# Designing a minibinder against dihydroneopterin aldolase

Target, dihydroneopterin aldolase from a Verrucomicrobiota bacterium: MTDSAQPEIHIEQLRVMARIGVSAAERKRQQRLVLNITITPAGDLRDMKDSVERTVDYSLLCREVKSFIGRQSSKLLETLASELASHLLCKFHARRITVEIRKFVLRDAAYASVRVTHSAALD

Starting binder, 65 residues: MSIIARQVAQYVKLIRRFGKGGRKNTFEFFLDSLKEVVNEIKDPELKKIGEEYIKIFDEELKKLQ

The two are predicted to dock like this:
Amino acid sequence: MTDSAQPEIHIEQLRVMARIGVSAAERKRQQRLVLNITITPAGDLRDMKDSVERTVDYSLLCREVKSFIGRQSSKLLETLASELASHLLCKFHARRITVEIRKFVLRDAAYASVRVTHSAALD
Amino acid sequence: MSIIARQVAQYVKLIRRFGKGGRKNTFEFFLDSLKEVVNEIKDPELKKIGEEYIKIFDEELKKLQ
Repeated sequence: MTDSAQPEIHIEQLRVMARIGVSAAERKRQQRLVLNITITPAGDLRDMKDSVERTVDYSLLCREVKSFIGRQSSKLLETLASELASHLLCKFHARRITVEIRKFVLRDAAYASVRVTHSAALD
Repeated sequence: MSIIARQVAQYVKLIRRFGKGGRKNTFEFFLDSLKEVVNEIKDPELKKIGEEYIKIFDEELKKLQ
């Protein structure tokens, strides 16, 4: 039996504003984050035809990410990433979601980041 | 089970997970998402089930405020 590669959809370097940080003072201000999101759609992607009805709406995806993040006030990047991944997995009926969040808080590094992957249970 | 029935079940699970522990904003967001899904349901039996969950969760949200 040969495993086929599953198609992935990537949104790279999506800029969002978030209230994030351990201290309450830090969470009073919005901070710029950069997200990288990978979606593996569920079902039989190998059977998909060239059809606009079967594609992921990239604009909707980006709006959902910004809407979710904009309504949160989180202490940890891990929490924000995990909750976002759970929402996207459900909203887009995905097999797998990977969310990476970059935060620009280090003097001597370009960023700190968290990456989480959530997968759907088998039926 | 249909895709939309599975979505309803998944959002119900997510909402229940966040009803404790001070994650009210996440609870509200997932409840709003459930409402959007239920609004799109055409099957009257599934829609009724979804609306019953929404009623329960709206009551729980009031207790968090």

The site is mostly helical, with the target's Phe68, His87 and Cys90 offering packing surface among charged Arg71, Glu83 and Lys91. The binder's first helix runs past target His93, Cys90 and Ser86, a loop reaches Glu83, and the second helix covers Phe68, Arg71 and Gln72. All structures and outcomes here are computed predictions, not measurements.

## G21N

Binder Gly21, at the end of the first helix, has no lasting contact with the target. Asparagine there is predicted to be harmless but no improvement, so the starting design remains the current lead. Asn21 also stays clear of the target, which may explain the tolerance.

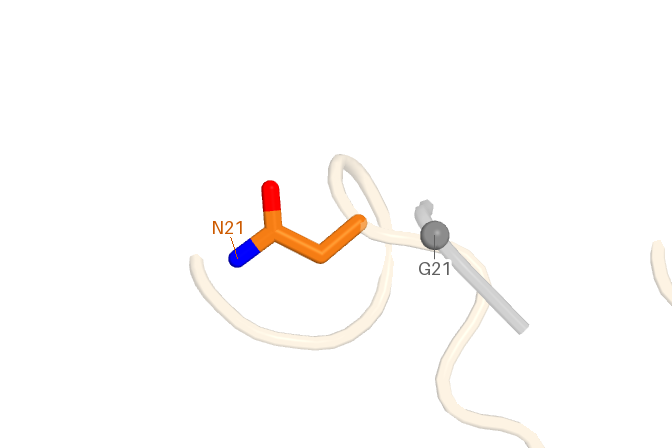
G21N, with the old side chain gray and the new one orange; target residues, blue in close-ups, are too distant to appear. Throughout, dashed lines are the polar contacts of just the one model drawn; the description keeps to bonds found in a majority of the models.

## F29L

Binder Phe29, in the second helix, rests against target Ser67, Phe68, Arg71 and His87. Its replacement with leucine is expected to hurt. Leu29 keeps Phe68 and Arg71 and adds Gln72, but gives up Ser67 and His87, while binder Tyr11 also stops packing against His87. The aromatic ring probably spans this patch better than a smaller, branched side chain.

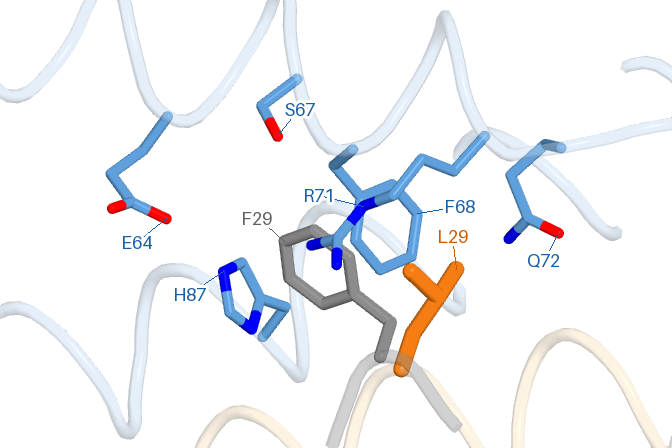
F29L among target Glu64, Ser67, Phe68, Arg71, Gln72 and His87.

## L14M+N25G+T26S

In the current lead, Leu14 touches target Ser86, Asn25 hydrogen-bonds to the backbone of target Arg71, and Thr26 bonds to target Gln72 and Glu83, also packing against the latter. The variant is predicted to be harmful. Met14 still meets Ser86, but Gly25 only grazes Arg71 and Gln72, and Ser26 bonds to Gln72 alone. Lost polar contacts or glycine's flexibility in a helix could be responsible.

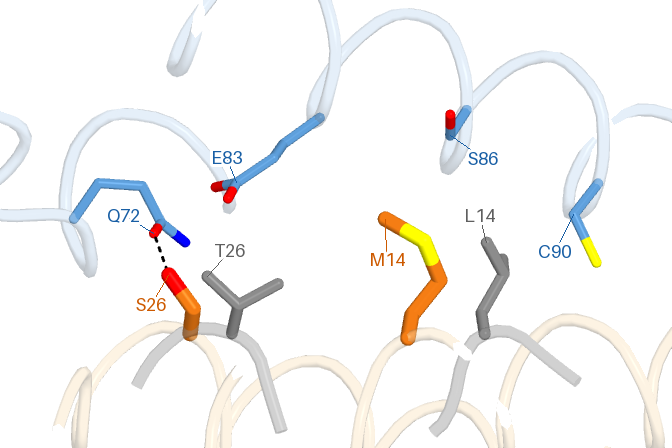
T26S and L14M beside target Gln72, Glu83, Ser86 and Cys90.

## I4R+T26S+I41A

Binder Ile4 and Ile41 lie outside the interface, while Thr26 engages target Gln72 and Glu83. This combination is expected to help and becomes the current lead. Ser26 hydrogen-bonds to both partners, suggesting that threonine's methyl group is dispensable. Arg4 and Ala41 stay off the target, so the contacts do not explain the gain.

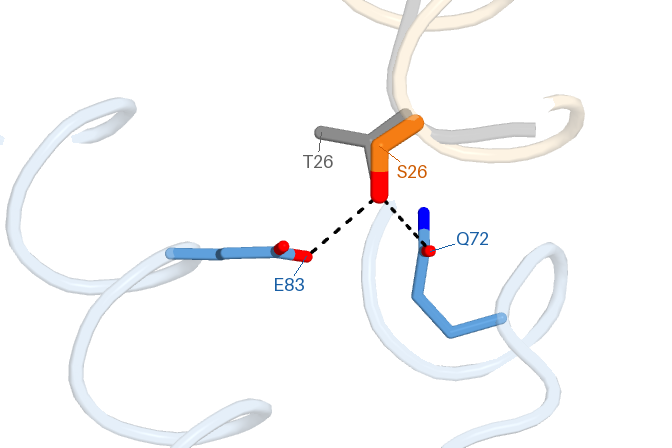
T26S with target Gln72 and Glu83.

## L14S+R23A+F29L

Binder Leu14 meets target Ser86, the loop's Arg23 forms a salt bridge with target Glu83, and Phe29 covers the patch around target Phe68. Replacing all three is predicted to be very harmful. The binder adopts a different pose, with Ser14 at target Val56, Asp57 and Tyr58, Leu29 against target His10 and Glu12, and Ala23 unpaired. Removing a charge pair and hydrophobic bulk together probably leaves too little to hold the original placement.

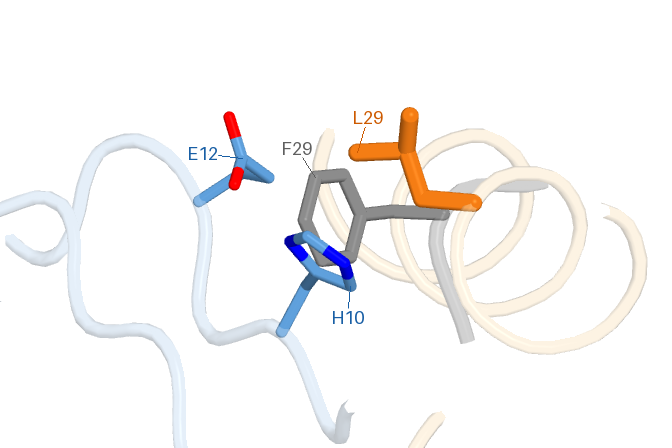
F29L near target His10 and Glu12, with the old binder overlaid on the new pose.

## G21N on the I4R+T26S+I41A background

Binder Gly21 still has no stable partner on the target. This time asparagine is predicted to be helpful, and it is carried forward. Asn21 forms no lasting contact, and binder Tyr11 loses a hydrogen bond to the backbone of target Lys91. Neither accounts for the benefit, but the same replacement can fare differently in another background.

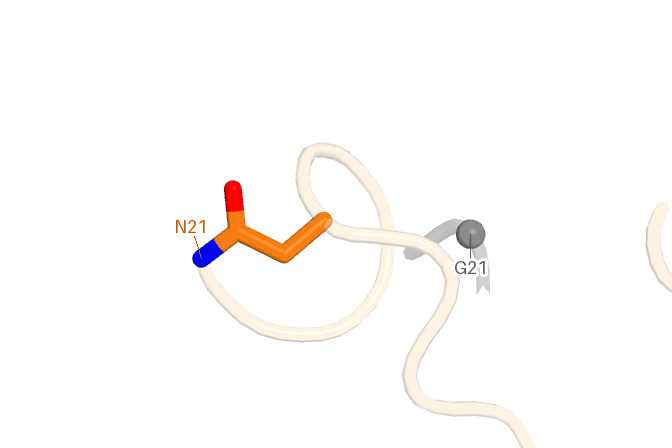
G21N, with the old binder overlaid on the new pose and no target residue near enough to draw.

## Q7P+R23L+E28A

Binder Gln7 hydrogen-bonds to the backbone of target Cys90 and Lys91, Arg23 pairs with target Glu83, and Glu28 brushes target Arg71. The variant is expected to hurt badly. No reliable placement emerges, so its contacts are unknown. Proline may distort the first helix, and leucine cannot replace arginine's charge, but their effects cannot be separated here.

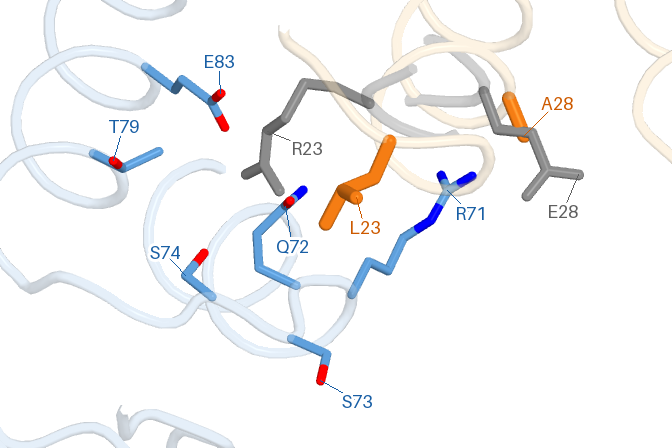
R23L and E28A overlaid on the earlier pose, near target Arg71, Gln72, Ser74, Thr79 and Glu83.

## Y11E+R23E+F29M

Binder Tyr11 lies against target His87 and Cys90 and hydrogen-bonds to the histidine, Arg23 bridges to target Glu83, and Phe29 fills the Phe68 patch. These replacements are predicted to be strongly harmful, and the binder's position becomes uncertain. Glu23 would likely repel target Glu83, while the loss of two aromatic rings would thin the packing around His87.

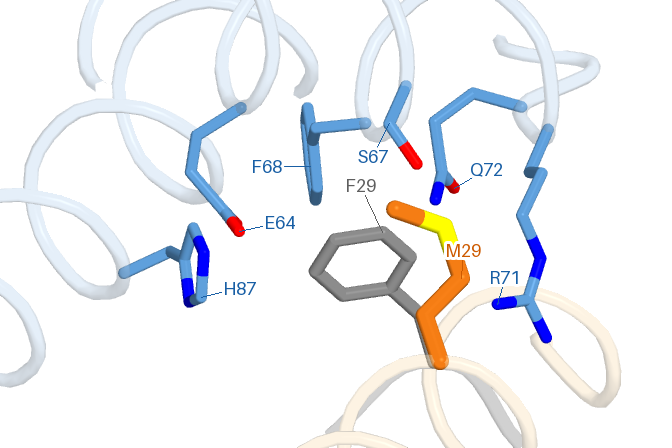
F29M overlaid on the earlier pose, among target Ser67, Phe68, Arg71 and His87.

## L14F+F18M+R23K

On the binder's first helix, Leu14 contacts target Ser86 and Phe18 leans on target Glu83, the partner of Arg23. This set is expected to hurt. Phe14 reaches target Cys90 as well as Ser86, Met18 hardly meets Glu83, and Lys23 preserves the salt bridge. Phenylalanine may be too bulky at position 14, or lysine may be a poorer hydrogen-bonding partner than arginine.

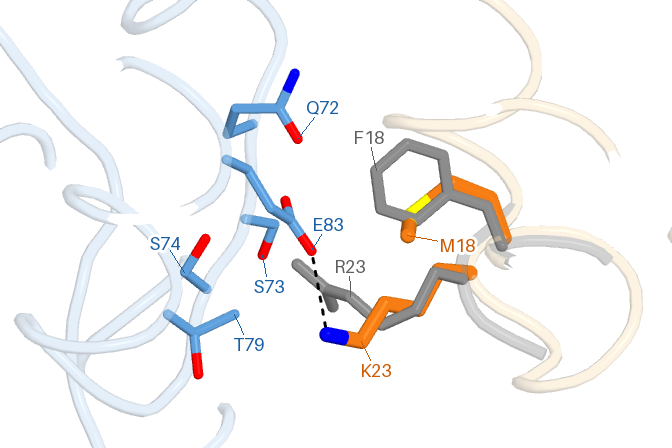
R23K and F18M beside target Gln72, Ser73, Ser74, Thr79 and Glu83.

## F18L+D32G+S33E

Binder Phe18 touches target Glu83, Asp32 forms a salt bridge with target Arg71, and Ser33 skims target His87. The combination is predicted to be very harmful. Leu18 retains the packing and Glu33 gains a salt bridge with target Lys91, but Gly32 contacts nothing. Binder Gln7 loosens its hold on Cys90 and Lys91, and Tyr11 loses its bond to His87. The new charge pair apparently cannot offset these losses, and glycine may also weaken the second helix.

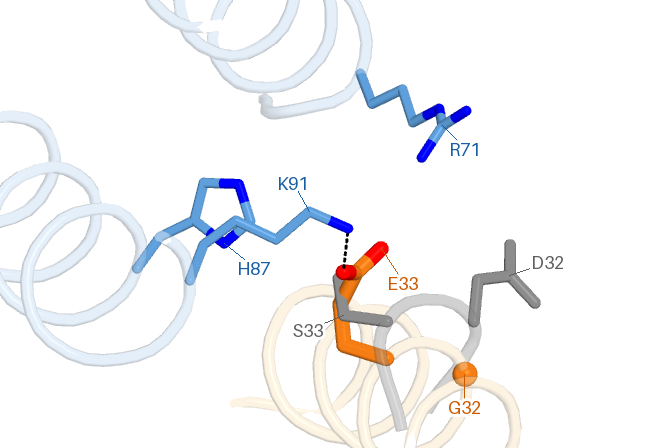
S33E and D32G with target Arg71, His87 and Lys91.

## F30Y

Binder Phe30, in the second helix, sits against target Phe68 and His87. Adding a hydroxyl is expected to hurt greatly. Tyr30 keeps both contacts and bonds to the backbone of target Glu83, while binder Tyr11 and Asn25 also gain bonds to the target backbone. The contacts do not explain the decline; crowding or the cost of burying a polar group might.

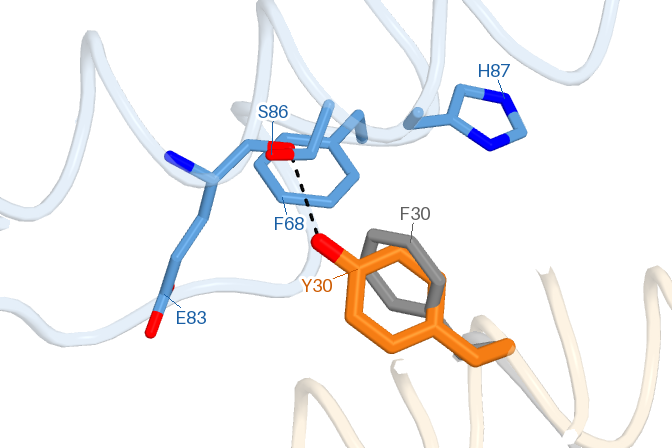
F30Y among target Phe68, Glu83, Ser86 and His87.

## R6K+Q7E+N25D

Binder Arg6 has no steady partner, Gln7 bonds to the backbone of target Cys90 and Lys91, and Asn25 lightly contacts target Arg71, Gln72 and Ser73. The variant is predicted to be severely harmful. Lys6 grazes target Asp123, Glu7 switches to target His93, and Asp25 meets Gln72 and bonds to the Ser73 backbone. One plausible cause is that glutamate lacks the amide hydrogens that glutamine can donate to backbone carbonyls.

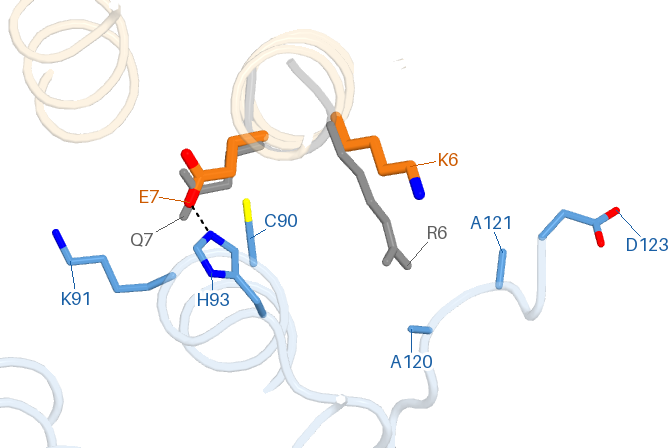
Q7E and R6K near target Cys90, Lys91, His93 and Asp123.

## F18I+E28F+E36K

Binder Phe18 rests on target Glu83, Glu28 just reaches target Arg71, and Glu36 pairs with target Lys91 while lying near the like-charged Glu64. Together the replacements are expected to hurt considerably. Ile18 still meets Glu83, but Phe28 and Lys36 find no stable partners. Despite some new contacts elsewhere, losing the Lys91 salt bridge may outweigh any relief of repulsion from Glu64.

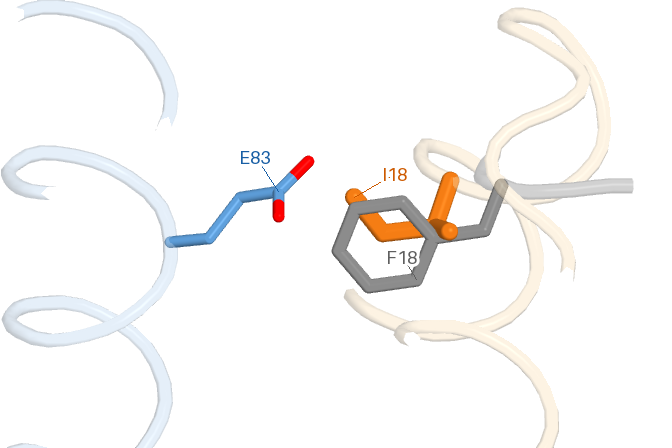
F18I beside target Glu83.

## F18L+S26A+D32N

Binder Phe18 and Ser26 both contact target Glu83, Ser26 also bonds to target Gln72, and Asp32 pairs with target Arg71. This variant is predicted to be harmful. Leu18 only skims Glu83, Ala26 holds Gln72 through its backbone alone, and Asn32 lets go of Arg71. Binder Arg23 gains a bond to target Ser74, but the missing hydroxyl and negative charge probably matter more.

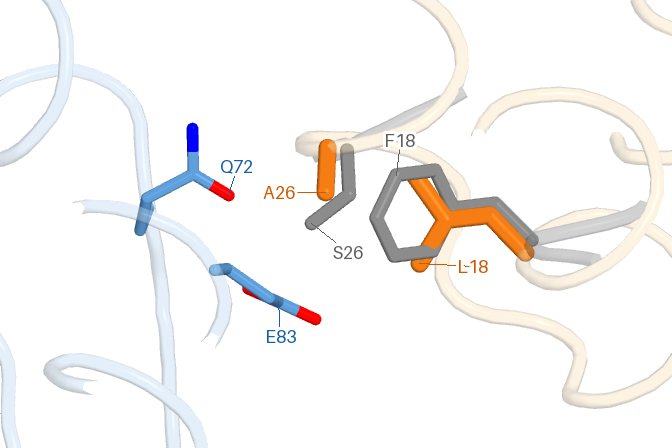
S26A and F18L with target Gln72 and Glu83.

## V8I+V12I+F18A

In the binder's first helix, Val8 and Val12 make no lasting target contact, while Phe18 lies against target Glu83. The set is predicted to be helpful and becomes the current lead. None of the new side chains holds the target, but binder Arg23 now bonds to target Ser74 and packs against Thr79, while Phe30 loses contact with His87. Alanine may leave the loop more room, and the isoleucines may improve the binder's own packing; no variant isolates either effect.

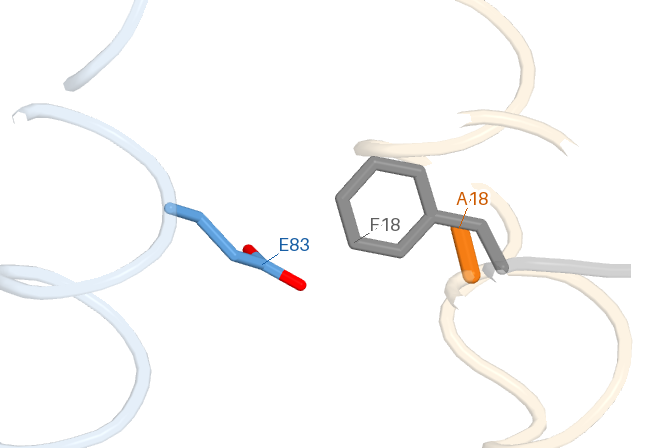
F18A beside target Glu83.

## N25M+E28P+F30L

Binder Asn25 now rests on target Gln72, Glu28 brushes target Arg71, and Phe30 contacts target Phe68 and Glu83. These replacements are expected to hurt badly. Met25 and Pro28 keep similar contacts, but Leu30 merely grazes target His87, and binder Arg23 leaves Thr79. Lost aromatic packing and a proline within the second helix are both plausible causes.

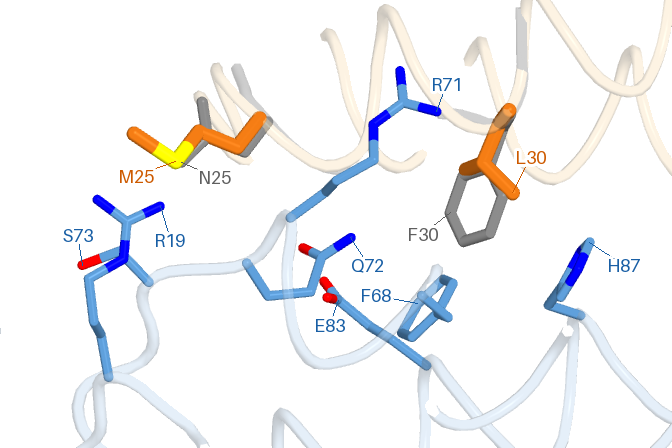
N25M and F30L among target Phe68, Arg71, Gln72, Glu83 and His87.

## Q7V

Binder Gln7 touches target Cys90 and hydrogen-bonds to the backbone there and at Lys91. Valine is predicted to be harmful. Val7 retains the packing but neither bond, which suggests that the amide's hydrogen bonds contribute something that hydrophobic contact alone does not.

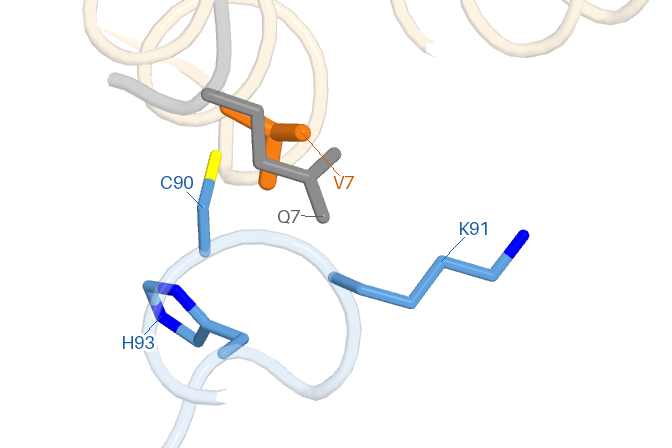
Q7V with target Cys90, Lys91 and His93.

## L14R+E28D+D32A

Binder Leu14 sits against target Ser86, while Glu28 skims target Arg71 and Asp32 forms a salt bridge with it. The variant is expected to hurt greatly, and no dependable pose is found. A long, charged side chain may fit poorly in leucine's place, and alanine cannot pair with Arg71.

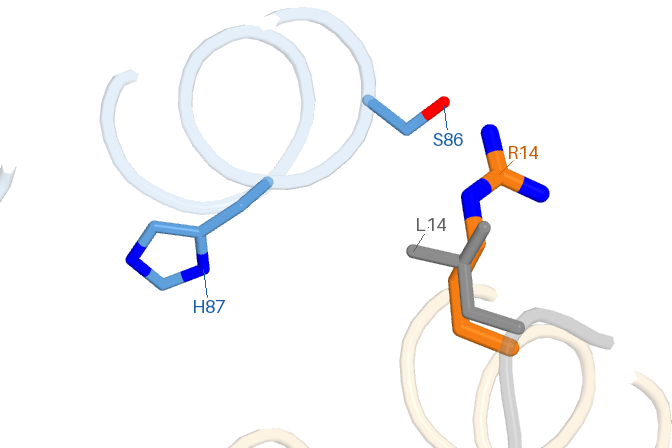
L14R overlaid on the earlier pose, beside target Ser86 and His87.

## I4R+V8I+V12I+F18A+G21N+T26S+I41A

The best design overall combines I4R+T26S+I41A, G21N and V8I+V12I+F18A. Together they are expected to help greatly relative to the start, and the interface is modelled with confidence.

Final binder: MSIRARQIAQYIKLIRRAGKNGRKNSFEFFLDSLKEVVNEAKDPELKKIGEEYIKIFDEELKKLQ

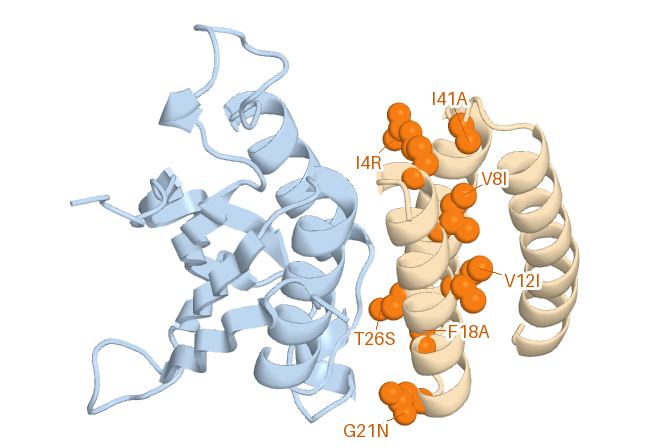
The final complex, with the target pale blue, the binder pale orange and side chains that differ from the start as orange spheres.

## What this target wants from a binder

The predictions favor an aromatic center, with binder Phe29 and Phe30 against target Phe68, and Tyr11 against target His87 and Cys90. Binder Ile3, Gln10 and Leu14 extend the packing over target His93, Cys90 and Ser86.

Around that center they favor matched polar groups: an amide at binder position 7 for the target backbone, a small hydroxyl side chain at 26 for Gln72 and Glu83, arginine at 23 for Glu83, and acids at 32 and 36 for Arg71 and Lys91. Apart from position 7, these polar preferences rest on combined replacements. Position 18 can be small, and positions outside the interface are worth varying.

The predictions argue against leucine at 29, tyrosine at 30 and valine at 7, each tested alone. Less directly, they discourage removing or reversing the paired charges and putting proline or glycine within the helices.